Biochemist: The target is a bacterial GIY-YIG domain-containing protein: MINSVNKKNWCIYILLCRDGSLYTGSTNDLENRIKTHSLGKGAKYTRSRLPVKLFYFENLINQSEALKREAQIKKLSRKEKLKLSK

The starting nanobody, numbered sequentially along its chain, is: QVQLVETGGGLVQPGGSLRLSCTASGFTFSRYAMNWVRQAPGKGLEWLSGISGIFGSTYYADSVKGRFTISRDNAKNTLYLQMNSLQPDDTAVYFCAKDVFLYVEGEPSLDDLDYWGQGTQVTVSS

A model of the two together, with the target as the first chain:
Amino acid sequence: MINSVNKKNWCIYILLCRDGSLYTGSTNDLENRIKTHSLGKGAKYTRSRLPVKLFYFENLINQSEALKREAQIKKLSRKEKLKLSK
Amino acid sequence: QVQLVETGGGLVQPGGSLRLSCTASGFTFSRYAMNWVRQAPGKGLEWLSGISGIFGSTYYADSVKGRFTISRDNAKNTLYLQMNSLQPDDTAVYFCAKDVFLYVEGEPSLDDLDYWGQGTQVTVSS
């Protein structure tokens, strides 16, 4: 098996949308993903709610852990999500 | 508790330069977007420049683009504003301000700037 240094940092992130709602996603390229959202080429949810601002992110060790964390965060109330930055 | 302390203001002749510093404490400086805002005598607040906490992206108001340079040193918890080619209408109190967000493209909402320094006076006399 050939091992190469080609992994990117997986993370979850939370955006504040124009309507005040919070959007949670995961990615291995945070800068590019935020730019994609901002250009109106991201998820359907955010495209109708621009502009968006980055409220929170955290790095995870791999995609599997990022997906698990994303699911956990999506179950949190708005109040609980806002506490993540504190 | 969050503290922002501006230094480096003073009196300068037209065409001169000043470098403002803002020392931050009480929060994880490197994660948050930071901004410079000024208030000229008898005027409202004017956003000048911002720098993201992540990515290192910088943004400028048209009125200062090309003359002012924002930067940060995360190891020193310090935000800077290098001001060149100063003119009398640059006379103002200059504030350092923290955004609640980690990244904001372009000019922020001033309502999202949750902590402000005391400000430092810059006077450009002709």

Structural biologist: All structures and effects on binding here are computed predictions, not measurements.

Biochemist: How does the nanobody fare with Ser57 to Thr, Thr58 to Ile, Val100 to Arg and Val104 to Thr?

Structural biologist: That mutant ranks higher and becomes the running best. In CDR3, Val104 rests against target Lys53, whereas Thr104 only grazes it. In CDR2, Thr57 gains a glancing contact with target Glu31. Binder positions 58 and 100 have no lasting contact before or after, so the interface doesn't readily explain the gain.

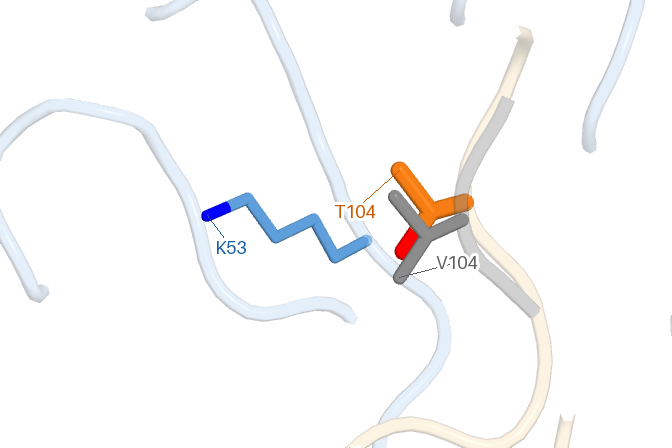
Val104 to Thr beside target Lys53, with the old side chain gray, the new one orange and the target's residues blue. Throughout, dashed lines are the polar contacts of just the one model drawn; the description keeps to bonds found in a majority of the models.

Biochemist: What about adding Thr57 to Val, Tyr103 to Leu, Glu105 to Gln and Asp112 to Glu?

Structural biologist: It ranks far lower. Leu103 in CDR3 still meets target Ile34 and Leu54, but loses tyrosine's backbone hydrogen bond with Leu54. Gln105 gains a bond to the backbone of target Val52, Glu112 keeps the salt bridge to target Lys53, and Val57 leaves target Glu31. The lost backbone pairing may matter, though no mutation is isolated.

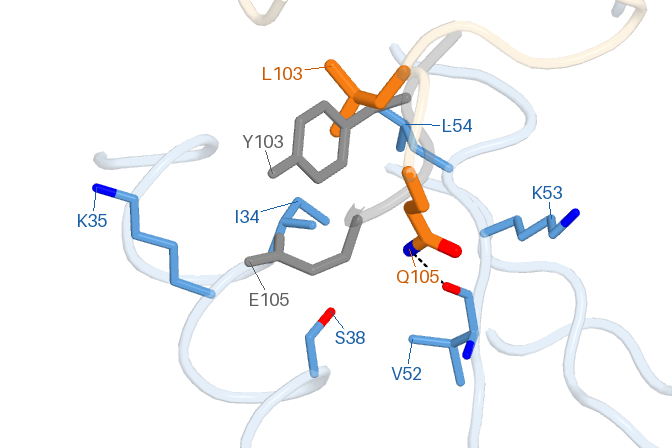
Tyr103 to Leu and Glu105 to Gln, near target Ile34, Ser38, Val52 and Leu54.

Biochemist: And Ile54 to Val with Phe101 to Leu?

Structural biologist: The ranking hardly moves, so the running best stays. Either residue at CDR2 position 54 touches target Phe57. In CDR3, Leu101 keeps phenylalanine's contacts with target Leu16, Lys53 and Phe55 but not Leu54, suggesting the ring is dispensable.

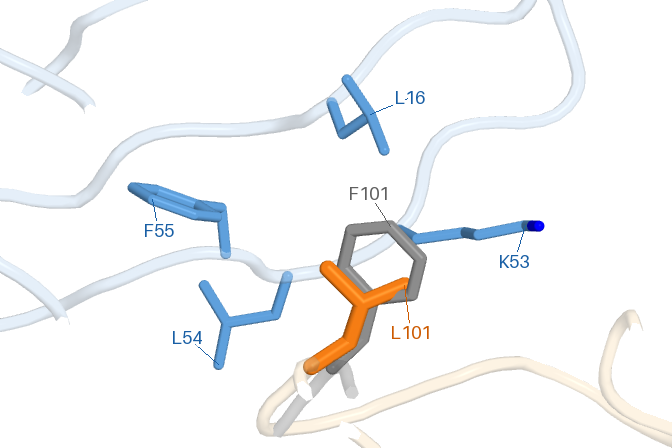
Phe101 to Leu among target Leu16, Lys53, Leu54 and Phe55.

Biochemist: What happens with Leu102 to Val and Glu105 to Trp?

Structural biologist: The pair is predicted to destabilize the complex greatly. Leu102 in CDR3 lies along the target strand from Leu54 to Phe57, pairing backbones with Leu54, while Glu105 skims target Ser38. A shorter, beta-branched valine might fit that strand poorly, but the mutant cannot be placed reliably, so its contacts are unknown.

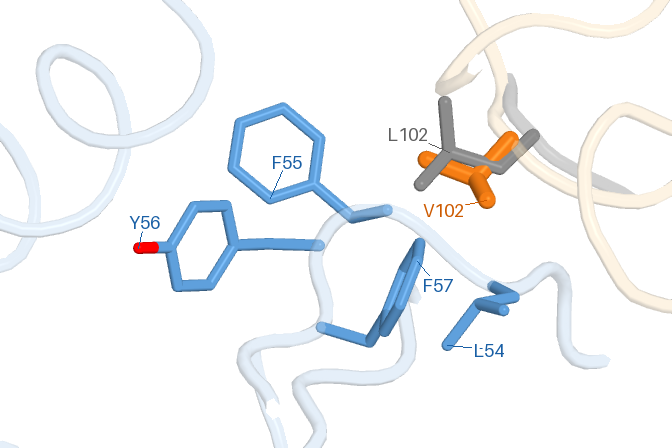
Leu102 to Val by target Leu54, Phe55, Tyr56 and Phe57.

Biochemist: How about Ile58 to Thr with Leu102 to Phe?

Structural biologist: It underperforms badly in silico, again without a trustworthy bound structure. Ile58 has no regular target partner, and the starting design tolerates threonine there, so I suspect the ring at 102 is too bulky for leucine's place.

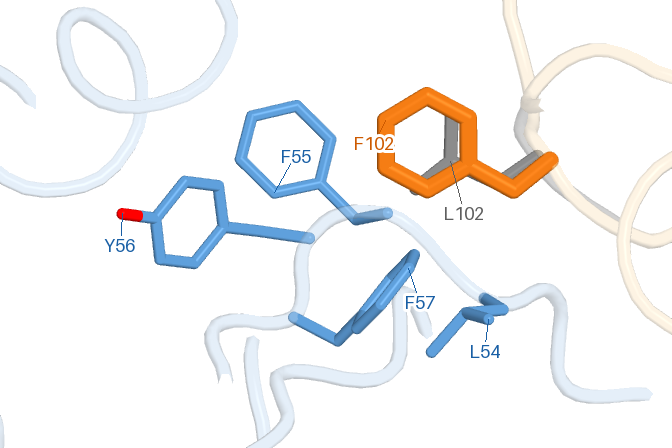
Leu102 to Phe by target Leu54, Phe55, Tyr56 and Phe57.

Biochemist: What do Phe101 to Ile and Leu113 to Phe do?

Structural biologist: Together they are predicted to stabilize the complex, and both carry forward. Ile101 retains target Leu16, Lys53 and Phe55, giving up Leu54, while CDR3 position 113 stays off the interface. In CDR1, Tyr32 gains hydrogen bonds to target Ser85 and the Lys86 backbone. The loops may settle differently, through either mutation or both.

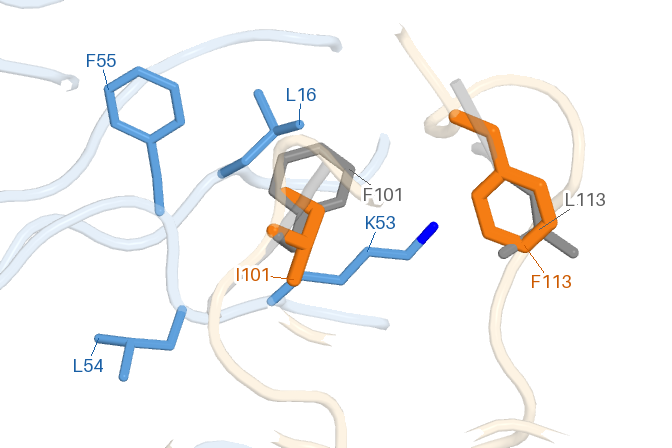
Phe101 to Ile and Leu113 to Phe, with target Leu16, Lys53, Leu54 and Phe55.

Biochemist: Suppose the mutations are Tyr32 to Asp, Phe55 to Met, Leu102 to Met and Tyr103 to Ile?

Structural biologist: That mutant ranks far lower, and its placement is too uncertain to assign contacts. It alters Tyr32's hydrogen-bonding side chain, both strand-pairing residues, and the binder's Phe55, which covers target Leu30, Glu31 and Ile34 on a helix. Blame can't be apportioned.

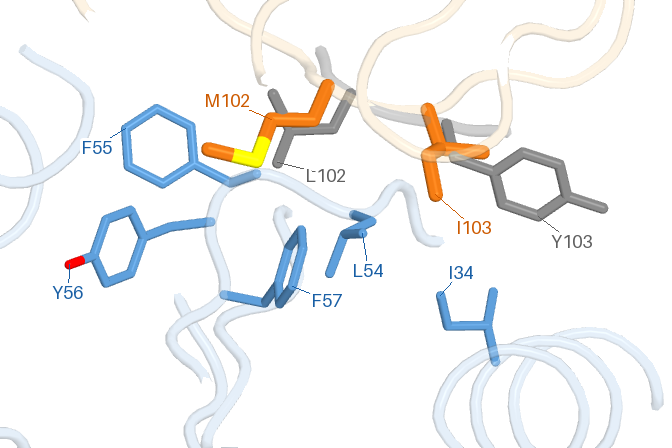
Leu102 to Met and Tyr103 to Ile, near target Ile34 and Leu54 through Phe57.

Biochemist: And Tyr32 to Asp with Ile101 to Val?

Structural biologist: It performs much like the running best, which is retained. Asp32 loses the bonds to target Ser85 and Lys86, and Val101 reaches target Leu16 and Lys53 but no longer Phe55. Those lost contacts appear nonessential.

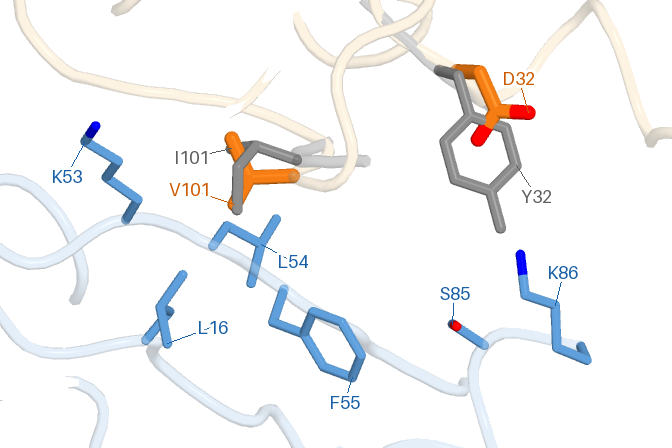
Ile101 to Val and Tyr32 to Asp, with target Leu16, Lys53, Phe55, Ser85 and Lys86.

Biochemist: What comes of Ala33 to Ile and Thr104 to Gln?

Structural biologist: This mutant outperforms the running best in silico and replaces it. Thr104 only brushes target Val52 and Lys53, whereas the longer glutamine lies against that lysine. CDR1 position 33 has no persistent contact either way, and binder Phe55 loses target Ile34. Glutamine's reach may help, but so might an indirect effect of Ile33.

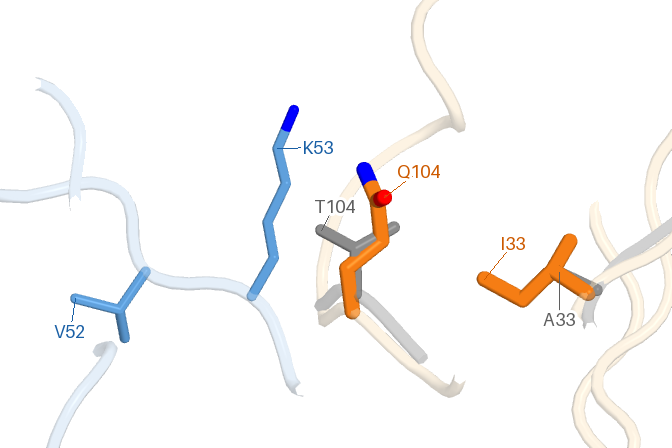
Thr104 to Gln and Ala33 to Ile, with target Val52 and Lys53.

Biochemist: How do Arg100 to Leu and Ile101 to Trp compare?

Structural biologist: They rank much lower. Arg100 by now lightly touches target Leu16, Phe55 and Ser85, and leucine doesn't. Trp101 adds target Phe55 to isoleucine's current partners, Leu16 and Lys53, while binder Tyr32 loses its hydrogen bonds. Since those bonds seem expendable, tryptophan's bulk or arginine's removal is the likelier cause.

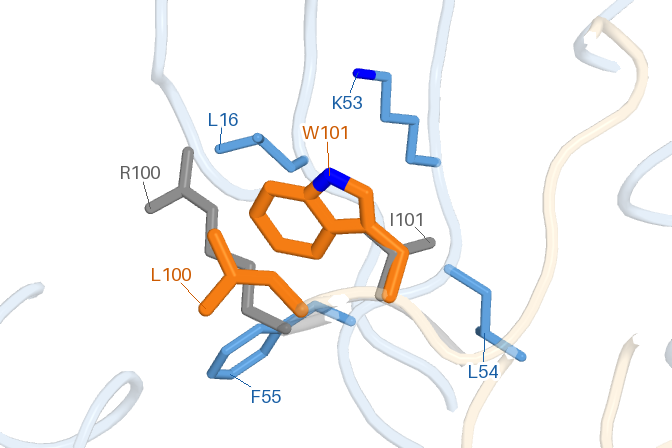
Ile101 to Trp and Arg100 to Leu, near target Leu16, Lys53 and Phe55.

Biochemist: What about Thr28 to Val with Asp112 to Thr?

Structural biologist: Predicted stability is essentially unchanged, and neither is kept. Val28 in CDR1 loses a faint contact with target Lys86. Thr112 in CDR3 trades the salt bridge with target Lys53 for light touches on it and Leu16, so that charge pair looks optional.

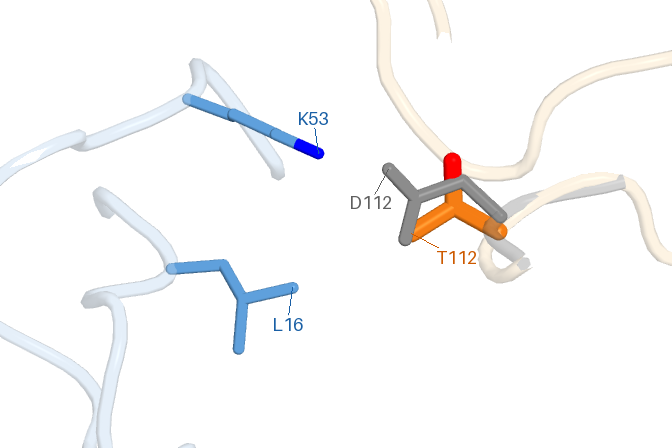
Asp112 to Thr beside target Leu16 and Lys53.

Biochemist: And the binder's Phe55 to Lys with Asp112 to Tyr?

Structural biologist: They are predicted to destabilize the complex severely. Lys55 in CDR2 forms a salt bridge with target Glu31 but loses the ring's contact with target Leu30. Tyr112 gives up the bridge to target Lys53 and leans on target Leu16, which binder Ile101 loses. A charge may be poor compensation for hydrophobic cover on the helix, or tyrosine may crowd Ile101.

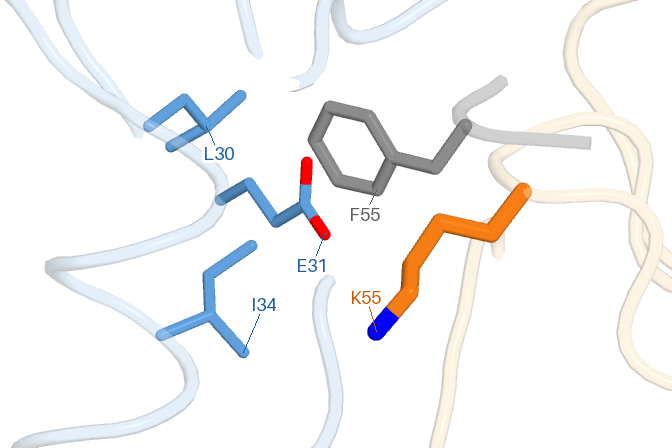
Binder Phe55 to Lys by target Leu30, Glu31 and Ile34.

Biochemist: What follows from Gly53 to Lys and Ile54 to Leu in CDR2?

Structural biologist: The mutant ranks about level, so the running best stands. Neither residue at binder position 53 engages the target. Leucine, similarly hydrophobic, takes over isoleucine's contact with target Phe57, though binder Arg31 stops packing there.

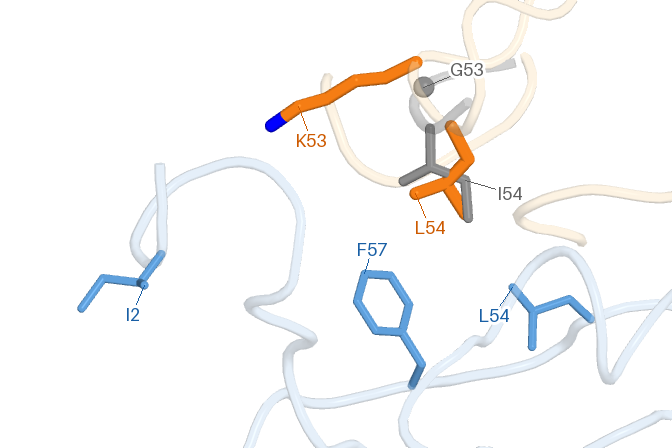
Binder Ile54 to Leu and Gly53 to Lys, with target Ile2, Leu54 and Phe57.

Biochemist: How about Leu102 to Met with Tyr103 to Phe?

Structural biologist: It roughly ties in silico and isn't adopted. Both backbone bonds to target Leu54 survive, as does the side-chain packing. Flexible methionine apparently fits leucine's place, and tyrosine's hydroxyl seems unnecessary.

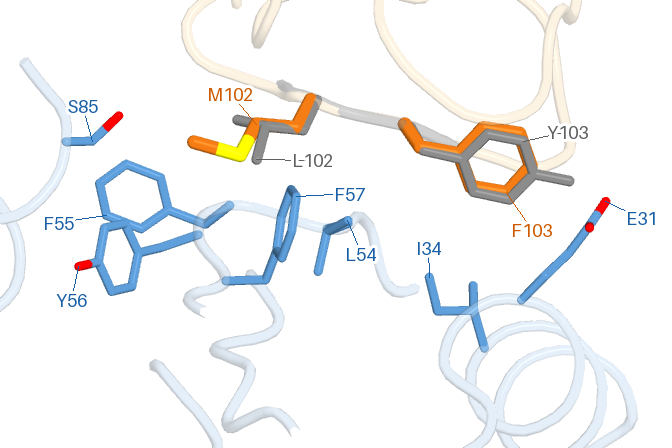
Leu102 to Met and Tyr103 to Phe, near target Ile34 and Leu54 through Phe57.

Biochemist: And Arg31 to Tyr with Ile101 to Leu?

Structural biologist: That underperforms heavily in silico. Tyr31 in CDR1 still sits against target Phe57 but lacks arginine's hydrogen bond to its backbone. Leu101 picks up target Phe55 as binder Leu102 loses it, and the binder's own Phe55 regains target Ile34. Leu101 is tolerated in an earlier mutant, so suspicion falls on losing Arg31.

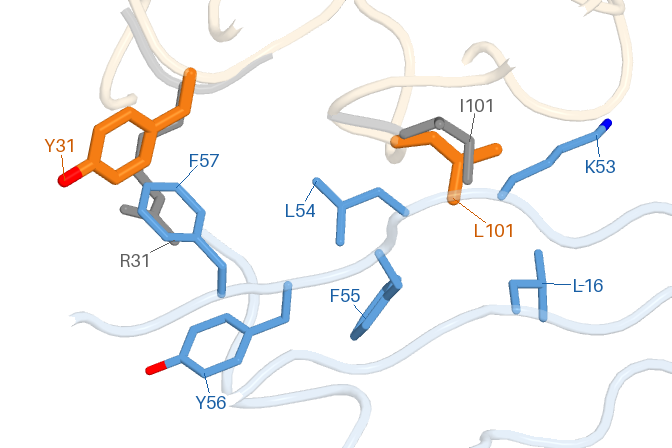
Ile101 to Leu and Arg31 to Tyr, with target Leu16, Lys53, Phe55 and Phe57.

Biochemist: What do Thr28 to Pro and Ser109 to Thr do?

Structural biologist: They leave the ranking about where it is and aren't kept. Pro28 turns a slight contact with target Lys86 into packing, and Thr109 in CDR3 hydrogen-bonds to target Lys53, which serine only grazes. Closer contact with these lysines brings no evident benefit.

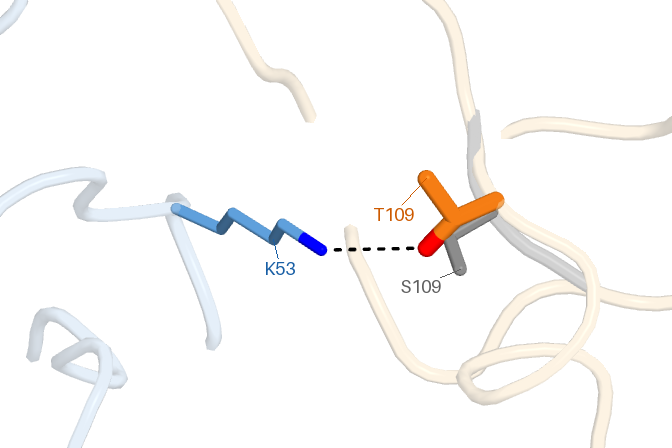
Ser109 to Thr beside target Lys53.

Biochemist: Which design is best overall?

Structural biologist: The one carrying Ala33 to Ile, Ser57 to Thr, Thr58 to Ile, Val100 to Arg, Phe101 to Ile, Val104 to Gln and Leu113 to Phe. It ranks far higher than the start, with a confidently predicted interface: QVQLVETGGGLVQPGGSLRLSCTASGFTFSRYIMNWVRQAPGKGLEWLSGISGIFGTIYYADSVKGRFTISRDNAKNTLYLQMNSLQPDDTAVYFCAKDRILYQEGEPSLDDFDYWGQGTQVTVSS

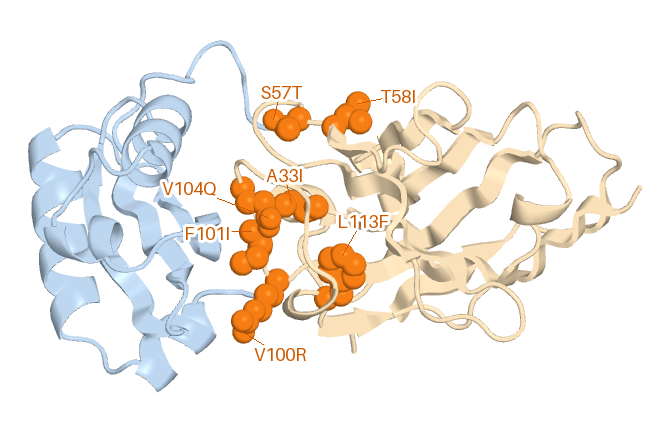
The final complex, with the target pale blue, the binder pale orange and side chains differing from the start as orange spheres.

Biochemist: So what does this target want from a binder?

Structural biologist: The predictions favor a CDR3 that pairs backbones with target Leu54, using leucine or methionine at 102 and tyrosine or phenylalanine at 103. Around that, they favor a moderately sized hydrophobic residue at 101 against target Leu16 and Lys53, Arg31 and an aliphatic residue at 54 against target Phe57, and phenylalanine at 55 on the target helix. Gln104 may help, while the bonds from binder Tyr32 and Asp112 seem optional.

They disfavor mutants with valine or phenylalanine at 102, aliphatic residues at 103, tryptophan at 101, lysine at 55 or tyrosine at 31. Each comes alongside other mutations, so these preferences remain inferences.